The target is an ABM domain-containing protein.

Target sequence: MLTIIAEIRTKSGGQHRQNVLDAFQKIIPTVLAEDGCHGYEPLVDHKSNASFQTQEPDMIVMLEKWESVAHLEAHLATHHMQAHHEAVKDDVVDVKIKILESGV

Starting minibinder sequence: SEVEELRRKVEGASLEELREVAKRIMEISAEKYRRYPSKAFFWFIYILARAIVEEGEDDEEEVREYLRELLEDLRELIEEAEAEAAAAQ

Backbone model:
């Protein structure tokens, strides 16, 4: 079981982050039905106002669970992911992907 | 640029030559991802190009259309990444 953290930075201002969130919302049921998917969750900063919170208003953090790298690669090759990436390419500045496992 | 040359080559290519273009897209996108590790869409392009090489789609025109789209995406992503890197200097 892999934990994926995808850090997606969007353009500032306008509706860029919201457009990407809306696009994710459309595909979540389809992605969760994919073989090997055990979690697919877009996350944003909590409105806690804690002084120690790092806030990044143009960031979306994807928390994903996939059975293997092969399942993740098959996911990225699907038509719905191709359509998703095309829909958001003009809103997104950076995407950084971490493939993680339990450290303990 | 090599991407522009590949875009021209796709239009006249046989199925065998189209698979060679897909291999070049894999190599270019992998190289660009190493240089611009914040641009994970290079990895997406790599995965799609690899699927063309490995899955052996036999429809020449379907493969040609896919490669047109991948090369356009690759060209746009390279331009974006290079422009951002130049602006950050």
């Amino acid at each position: 079981m892999l934990t994926i953290i995808a850090e997606i930075r969007t353009k500032s201002g306008g509706q860029h982050r919201q457009n990407v969130l809306d696009a994710f919302q459309k595909i979540i049921p389809t992605v969760l039905a994919e073989d090997g998917c055990h979690g697919y969750e877009p996350l944003v900063d909590h409105k806690s106002n804690a002084s120690f919170q790092t806030q990044e208003p143009d960031m979306i953090v994807m928390l994903e669970k996939w059975e293997s790298v092969a399942h993740l690669e098959a996911h990225l090759a699907t038509h719905h992911m191709q359509a998703h990436h095309e829909a958001v390419k003009d809103d997104v500045v950076d995407v950084k992907i971490k493939i993680l496992e339990s450290g303990v | 640029s090599e991407v522009e040359e590949l875009r021209r080559k796709v239009e006249g290519a046989s199925l065998e030559e189209l698979r060679e273009v897909a291999k070049r897209i894999m190599e270019i996108s992998a190289e660009k991802y190493r240089r611009y590790p914040s641009k994970a869409f290079f990895w997406f392009i790599y995965i799609l190009a690899r699927a063309i090489v490995e899955e052996g789609e036999d429809d020449e025109e379907e493969v040609r259309e896919y490669l047109r789209e991948l090369l356009e995406d690759l060209r746009e992503l390279i331009e974006e990444a290079e422009a951002e890197a130049a602006a950050a200097q």

All structures and effects on binding described here are computational predictions, not measurements.

## Variant 1: Phe44Lys

The starting design is the first parent, against which a variant is judged. Phe44Lys replaces a ring in binder helix 3 that rests against target Leu76 and His85. Predicted affinity decreases sharply, and the parent is kept. The variant cannot be placed reliably on the target, probably because a flexible, charged lysine is a poor substitute for a ring on this largely nonpolar surface.

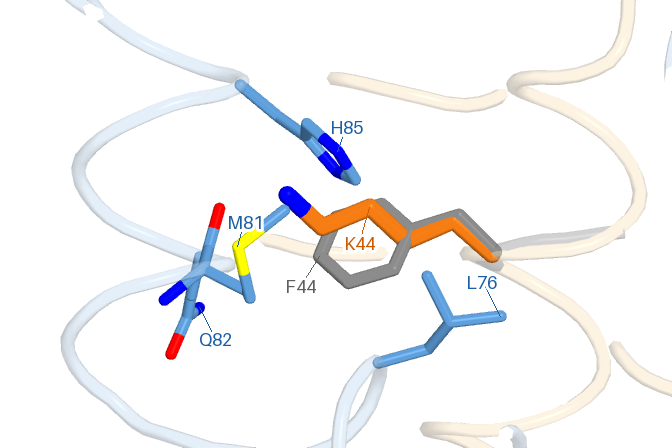
Phe44Lys is overlaid on the parent's pose, with the old side chain gray, the new one orange, and target Leu76, Met81, Gln82 and His85 blue. Here and below, any dashes link polar atoms that lie close in one sampled model; some don't hold up in repeat predictions, and the text doesn't count them.

## Variant 2: Glu69Asn

Glu69Asn shortens and neutralizes a side chain in binder helix 4 that has no consistent contact with the target. The variant is expected to be a weaker binder and is set aside. Its position on the target becomes uncertain, which the contacts do not explain. One possibility is that asparagine, a poorer helix former than glutamate, unsettles the helix.

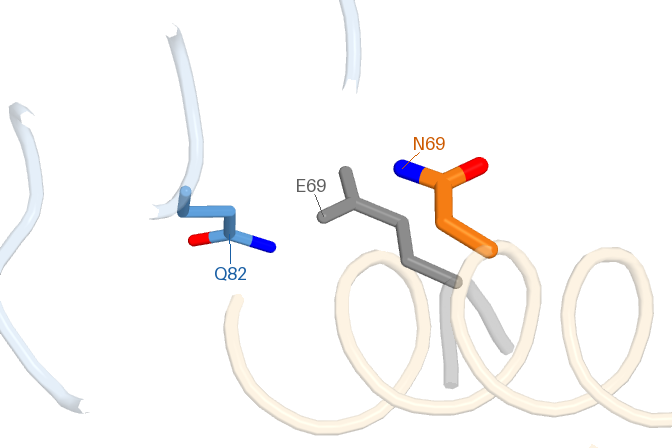
Glu69Asn is shown with target Gln82.

## Variant 3: Ala40Met

Ala40Met enlarges a residue in binder helix 3. The alanine lies against target Val95 and Ile97, and its backbone forms a hydrogen bond with that of Val95. A large decrease in predicted affinity follows, so alanine stays. No dependable bound arrangement emerges. With the backbones this close, there is probably too little room for methionine.

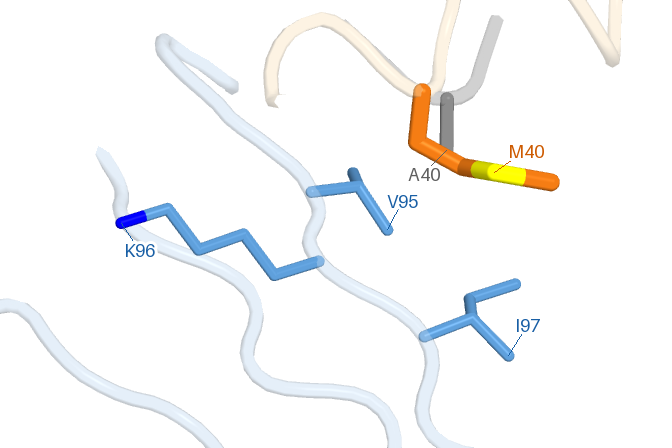
Ala40Met is shown with target Val95, Lys96 and Ile97.

## Variant 4: Trp43Ile

Trp43Ile removes the indole in binder helix 3 that covers target Leu72, Leu76 and Ile97. This variant is expected to be a much weaker binder and is dropped. Its binding geometry is unresolved. Isoleucine is hydrophobic, but it likely cannot span a patch that runs from a target helix to a strand.

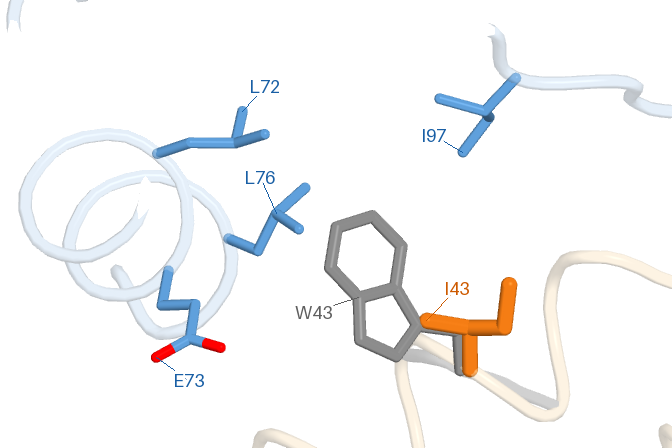
Trp43Ile is shown with target Leu72, Glu73, Leu76 and Ile97.

## Variant 5: Trp43Leu

Trp43Leu replaces the same binder tryptophan over target Leu72, Leu76 and Ile97. Predicted affinity decreases steeply, and tryptophan is retained. Again there is no reliable placement. Leucine suits a helix better than isoleucine does, so the shared result points to loss of the broad aromatic surface as the likely cause.

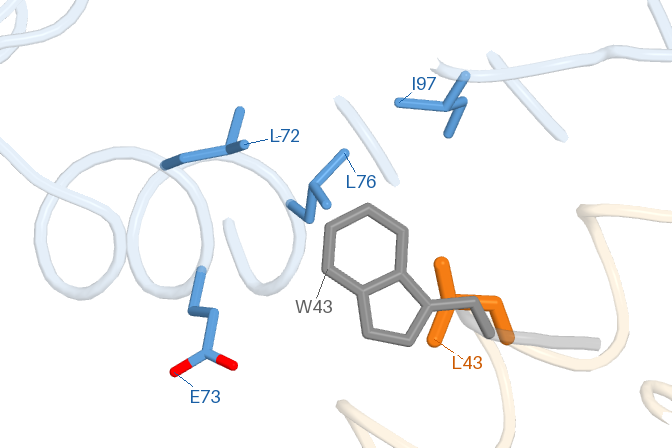
Trp43Leu is shown with target Leu72, Glu73, Leu76 and Ile97.

## Variant 6: Phe41Leu

Phe41Leu alters the residue in binder helix 3 that nestles among target His85, Lys89 and Val95. The result is expected to be a far weaker binder, and the parent stands. The complex is too uncertain to assign new contacts. Leucine presumably fills this space less completely than the larger, flat ring.

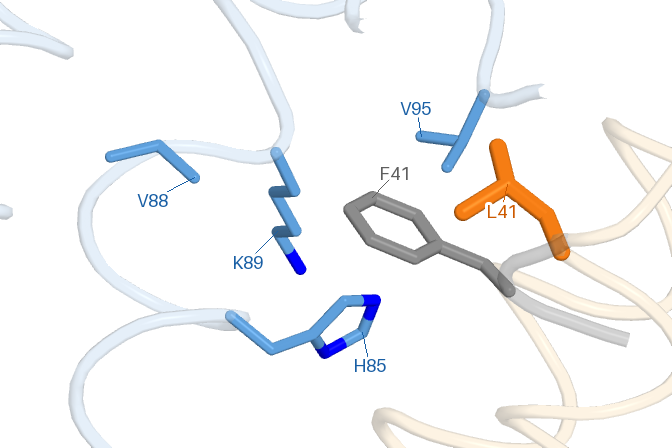
Phe41Leu is shown with target His85, Val88, Lys89 and Val95.

## Variant 7: Glu84Leu

Glu84Leu removes a negative charge in binder helix 4 that lies near the similarly charged target Asp94. Predicted affinity is essentially unchanged, and the change is not adopted. Leucine finds no lasting partner on the target. The repulsion it relieves may be small, as is common for charges screened by water.

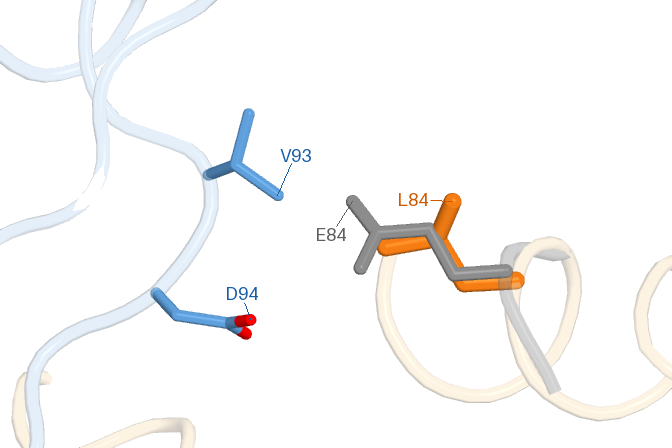
Glu84Leu is shown with target Val93 and Asp94.

## Variant 8: Glu76Gln

Glu76Gln puts an amide in place of an acid in binder helix 4 that forms a salt bridge with target Lys89. The variant is expected to bind about as well as the parent, which is kept. Glutamine only grazes Lys89, suggesting that this salt bridge contributes little overall.

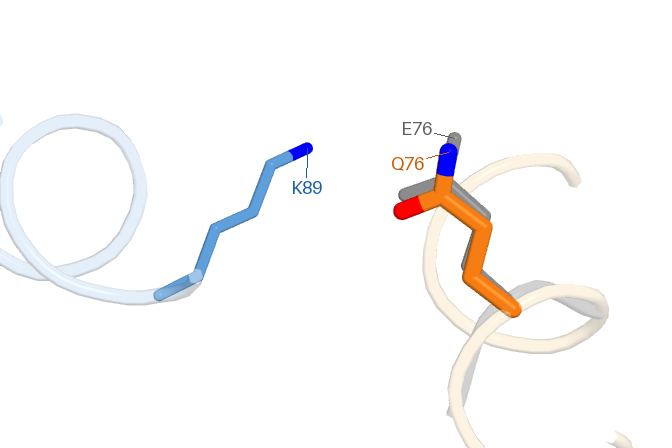
Glu76Gln is shown with target Lys89.

## Variant 9: Glu80Tyr

Glu80Tyr replaces a glutamate in binder helix 4 that just brushes target Val92. Predicted affinity increases, and this variant becomes the parent. The tyrosine makes only light contact with target Val93, so contacts alone do not account for the gain. An uncharged ring may suit the neighborhood of these valines better than a carboxylate does.

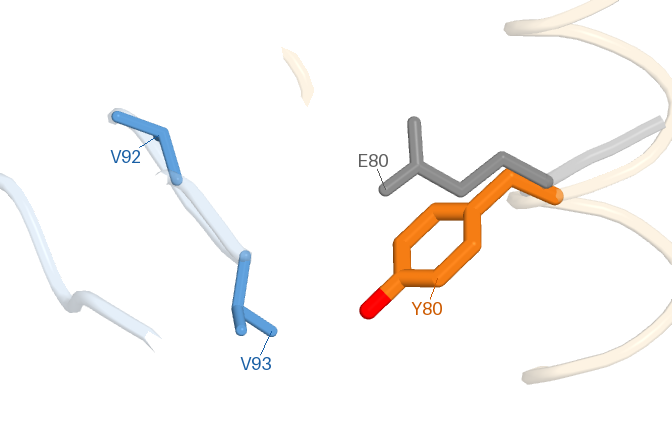
Glu80Tyr is shown with target Val92 and Val93.

## Variant 10: Glu84Tyr

Glu84Tyr exchanges the binder acid near target Asp94 for an aromatic residue. Relative to the new parent, predicted affinity decreases, so Glu84 remains. The tyrosine forms a hydrogen bond with target Arg9 and leans on Val93. Elsewhere, binder Leu48 gains contact with target Gln82, while binder Ile47 loses contact with target Leu76. Since leucine at position 84 is neutral, the likely cost is a shift in fit caused by the bulky ring, more than the loss of charge.

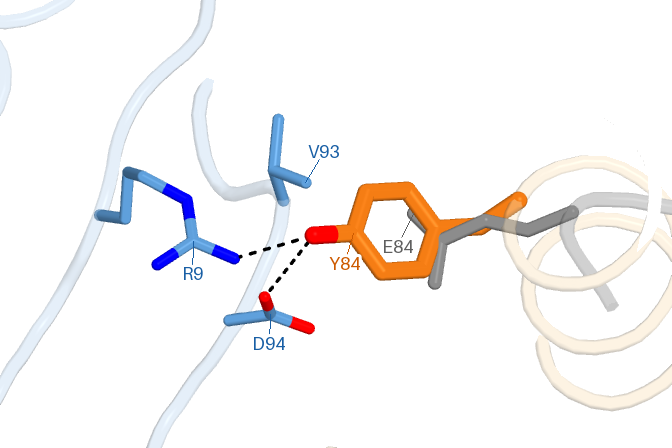
Glu84Tyr is shown with target Arg9, Val93 and Asp94.

## Variant 11: Tyr66Arg

Tyr66Arg replaces a ring in binder helix 4 that lies against target Gln82. The variant is expected to be a stronger binder, and Arg66 joins Tyr80 in the parent. The arginine has no persistent target contact, but binder Leu48 now meets Gln82. That contact also appears with Glu84Tyr, so it is not a sufficient explanation, and the benefit may be indirect.

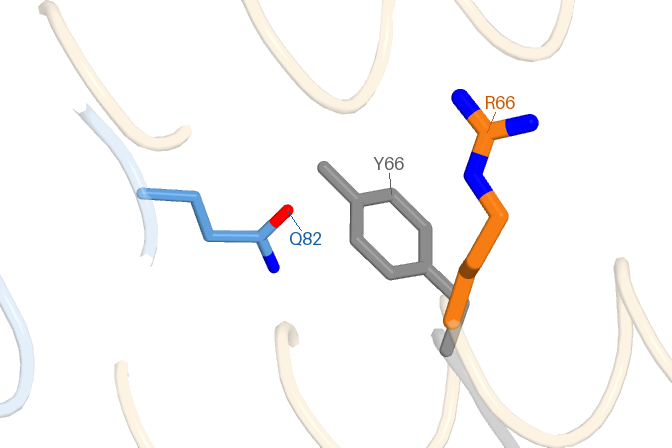
Tyr66Arg is shown with target Gln82.

## Variant 12: Asp73Lys

Asp73Lys reverses a charge in binder helix 4, where the aspartate sits near target Glu86 and forms a salt bridge with target Lys89. Predicted affinity decreases greatly, and the change is discarded. The variant has no well-defined position on the target. Although lysine could in principle pair with Glu86, turning attraction to Lys89 into repulsion probably matters more.

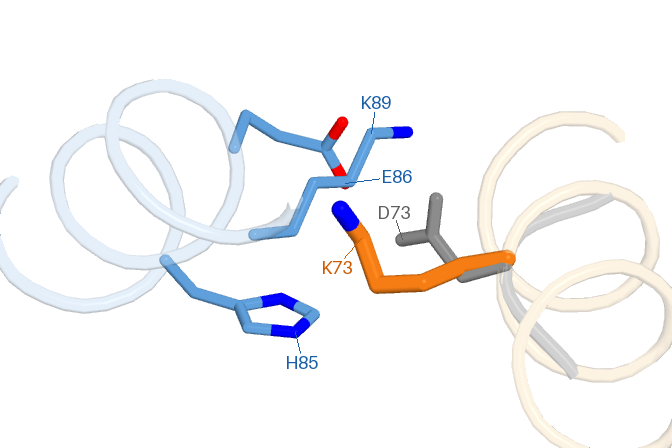
Asp73Lys is overlaid on the parent's pose, with target His85, Glu86 and Lys89.

## Variant 13: Ala40Val

Ala40Val adds modest bulk where the binder alanine touches target Val95 and Ile97 and bonds to the Val95 backbone. A much weaker binder is expected, and the parent is unchanged. As with methionine, no trustworthy complex results. Valine branches close to the backbone, and its failure supports the inference that only a very small side chain fits here.

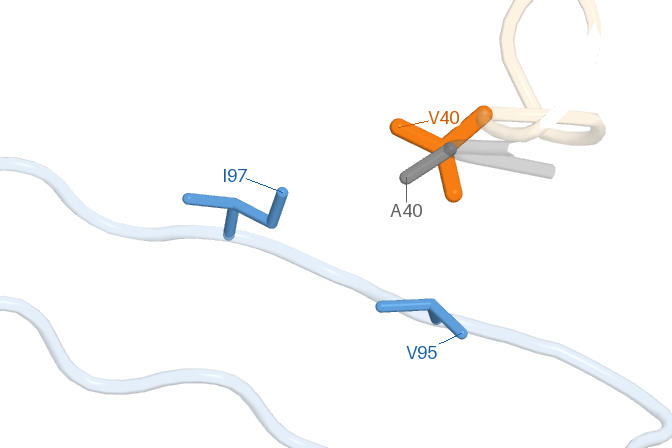
Ala40Val is shown with target Val95 and Ile97.

## Variant 14: Ser38Arg

Ser38Arg changes a binder loop residue that forms a hydrogen bond with target Asp94, touches Asp94 and Lys96, and pairs backbone to backbone with Val95. Predicted affinity decreases, so serine is kept. Arginine preserves the backbone bond and lies against Asp94 in a salt bridge, while binder Tyr80 settles onto target Val93. However, it loses the Lys96 contact and approaches the positive target Arg9. That repulsion and the loss of serine's compact hydrogen bond may outweigh the new ion pair.

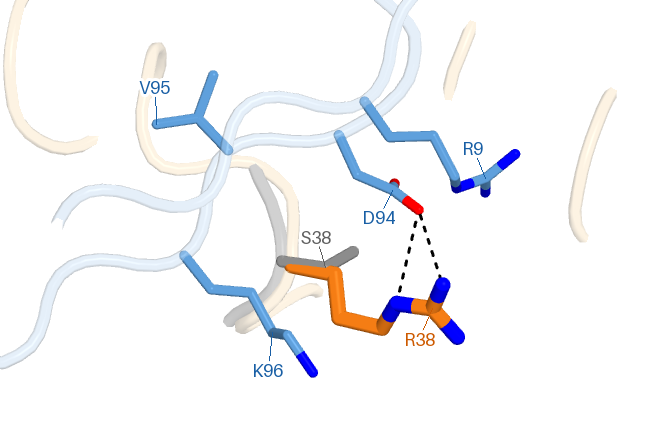
Ser38Arg is shown with target Arg9, Asp94, Val95 and Lys96.

## Variant 15: Leu48Gln

Leu48Gln introduces a polar group in binder helix 3, where leucine contacts target Ala77 and Gln82. Predicted affinity increases, and Gln48 is carried forward with Arg66 and Tyr80. Glutamine stays against Gln82 and adds a hydrogen bond to the backbone of target Leu76. Binder Phe44 also gains contact with target Met81, and binder Asp73 with target His85. The amide plausibly satisfies an available backbone carbonyl and seats the binder more closely.

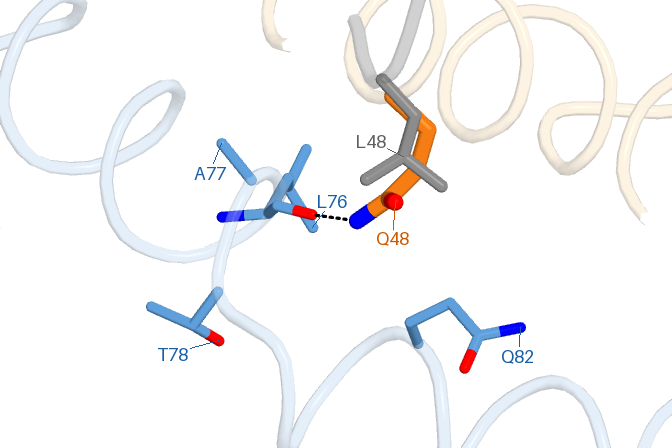
Leu48Gln is shown with target Leu76, Ala77, Thr78 and Gln82.

## Variant 16: Glu76Asp

Glu76Asp shortens the binder acid that pairs with target Lys89 and, in this parent, lies near target Asp90. Predicted affinity stays about level, and glutamate is retained. Aspartate makes no regular contact with the target. Together with Glu76Gln, this suggests that the salt bridge from position 76 is dispensable.

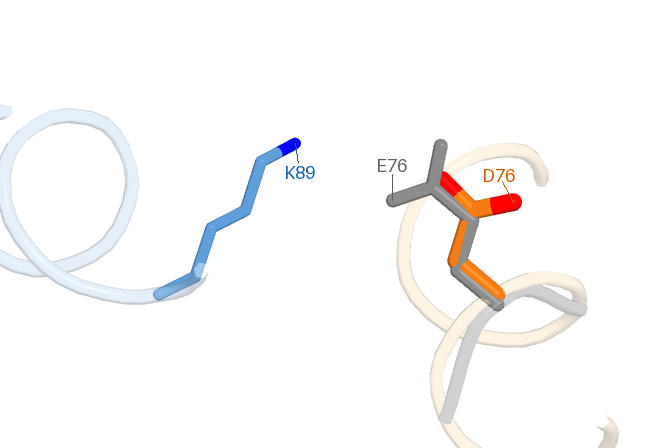
Glu76Asp is shown with target Lys89.

## Variant 17: Gln48Arg

Gln48Arg replaces the binder amide that bonds to the backbone of target Leu76 and rests on Gln82. The variant is expected to be a weaker binder, so glutamine stays. Arginine still touches Gln82 but lacks the hydrogen bond. Binder Asp73 loses contact with target His85, and binder Glu69 is no longer near the like charge of target Glu86. Both leucine and arginine lack the backbone bond and fare worse than glutamine, which makes that bond the likely advantage.

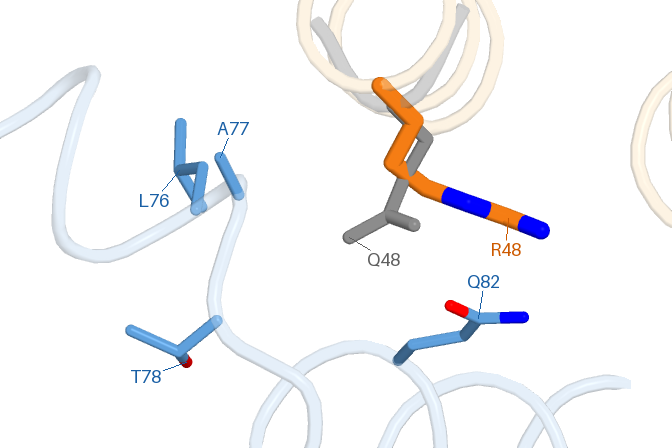
Gln48Arg is shown with target Leu76, Ala77, Thr78 and Gln82.

## Variant 18: Asp73Pro

Asp73Pro changes the aspartate in binder helix 4 that now touches target His85, besides pairing with Lys89 and lying near Glu86. There is a large decrease in predicted affinity, and the parent is kept. Proline only skims Glu86, and binder Phe44 loses contact with target Met81. Like lysine, proline gives up the salt bridge, a likely common cause, and it may also distort the helix.

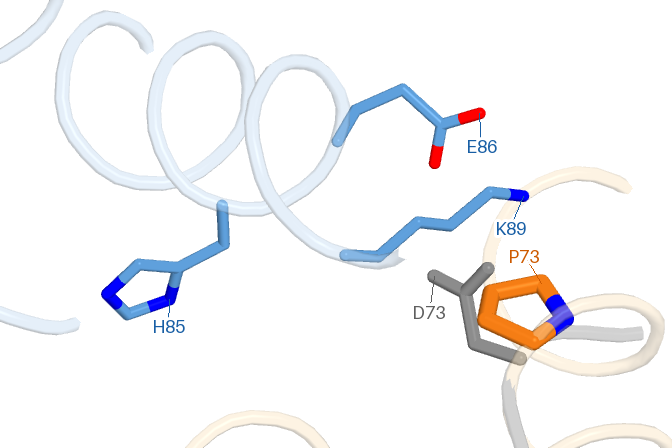
Asp73Pro is shown with target His85, Glu86 and Lys89.

## What the target wants from a binder

The best design is variant 15, which combines Leu48Gln, Tyr66Arg and Glu80Tyr. It is expected to be a much stronger binder than the starting design, and its interface is predicted with confidence.

Final sequence: SEVEELRRKVEGASLEELREVAKRIMEISAEKYRRYPSKAFFWFIYIQARAIVEEGEDDEEEVRERLRELLEDLRELIEYAEAEAAAAQ

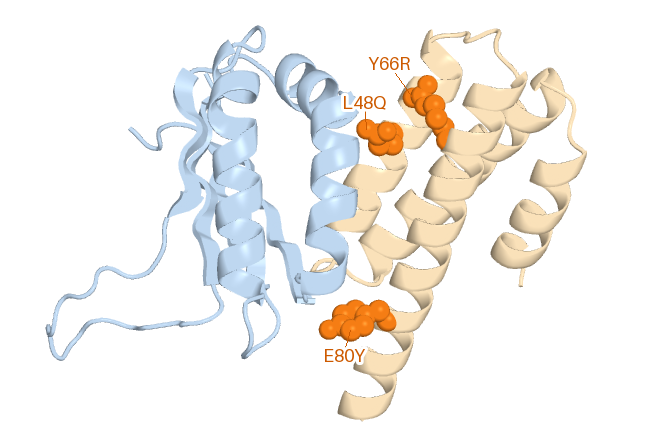
The whole final complex is shown with the target pale blue, the binder pale orange, and side chains that differ from the start as orange spheres.

The predictions favor an aromatic core on binder helix 3. Phe41 meets target His85, Lys89, Val92 and Val95; Trp43 covers target Leu72, Leu76 and Ile97; and Phe44 lies against target Leu76, Met81, Gln82 and His85. Beside this core, binder residues 38 to 40 form hydrogen bonds along the target strand from Val93 to Val95, where the small side chains of Ser38 and Ala40 are preferred.

Around the core, the favored binder residues are a glutamine at 48 that reaches the target Leu76 backbone and an aspartate at 73 that pairs with target Lys89. Tyr80, Arg66 and Glu69 are also preferred, for less clear reasons. Binder Lys39 and Arg50 form salt bridges with target Asp94 and Glu73, respectively, but their importance is untested. Binder position 76 tolerates glutamine or aspartate, and position 84 tolerates leucine.

The predictions argue against smaller aliphatic residues at binder positions 41 and 43, lysine at 44, added bulk at 40, arginine at 38 or 48, tyrosine at 84, and lysine or proline at 73. They favor keeping the aromatic core and the close approach to the target strand intact while refining the residues around them.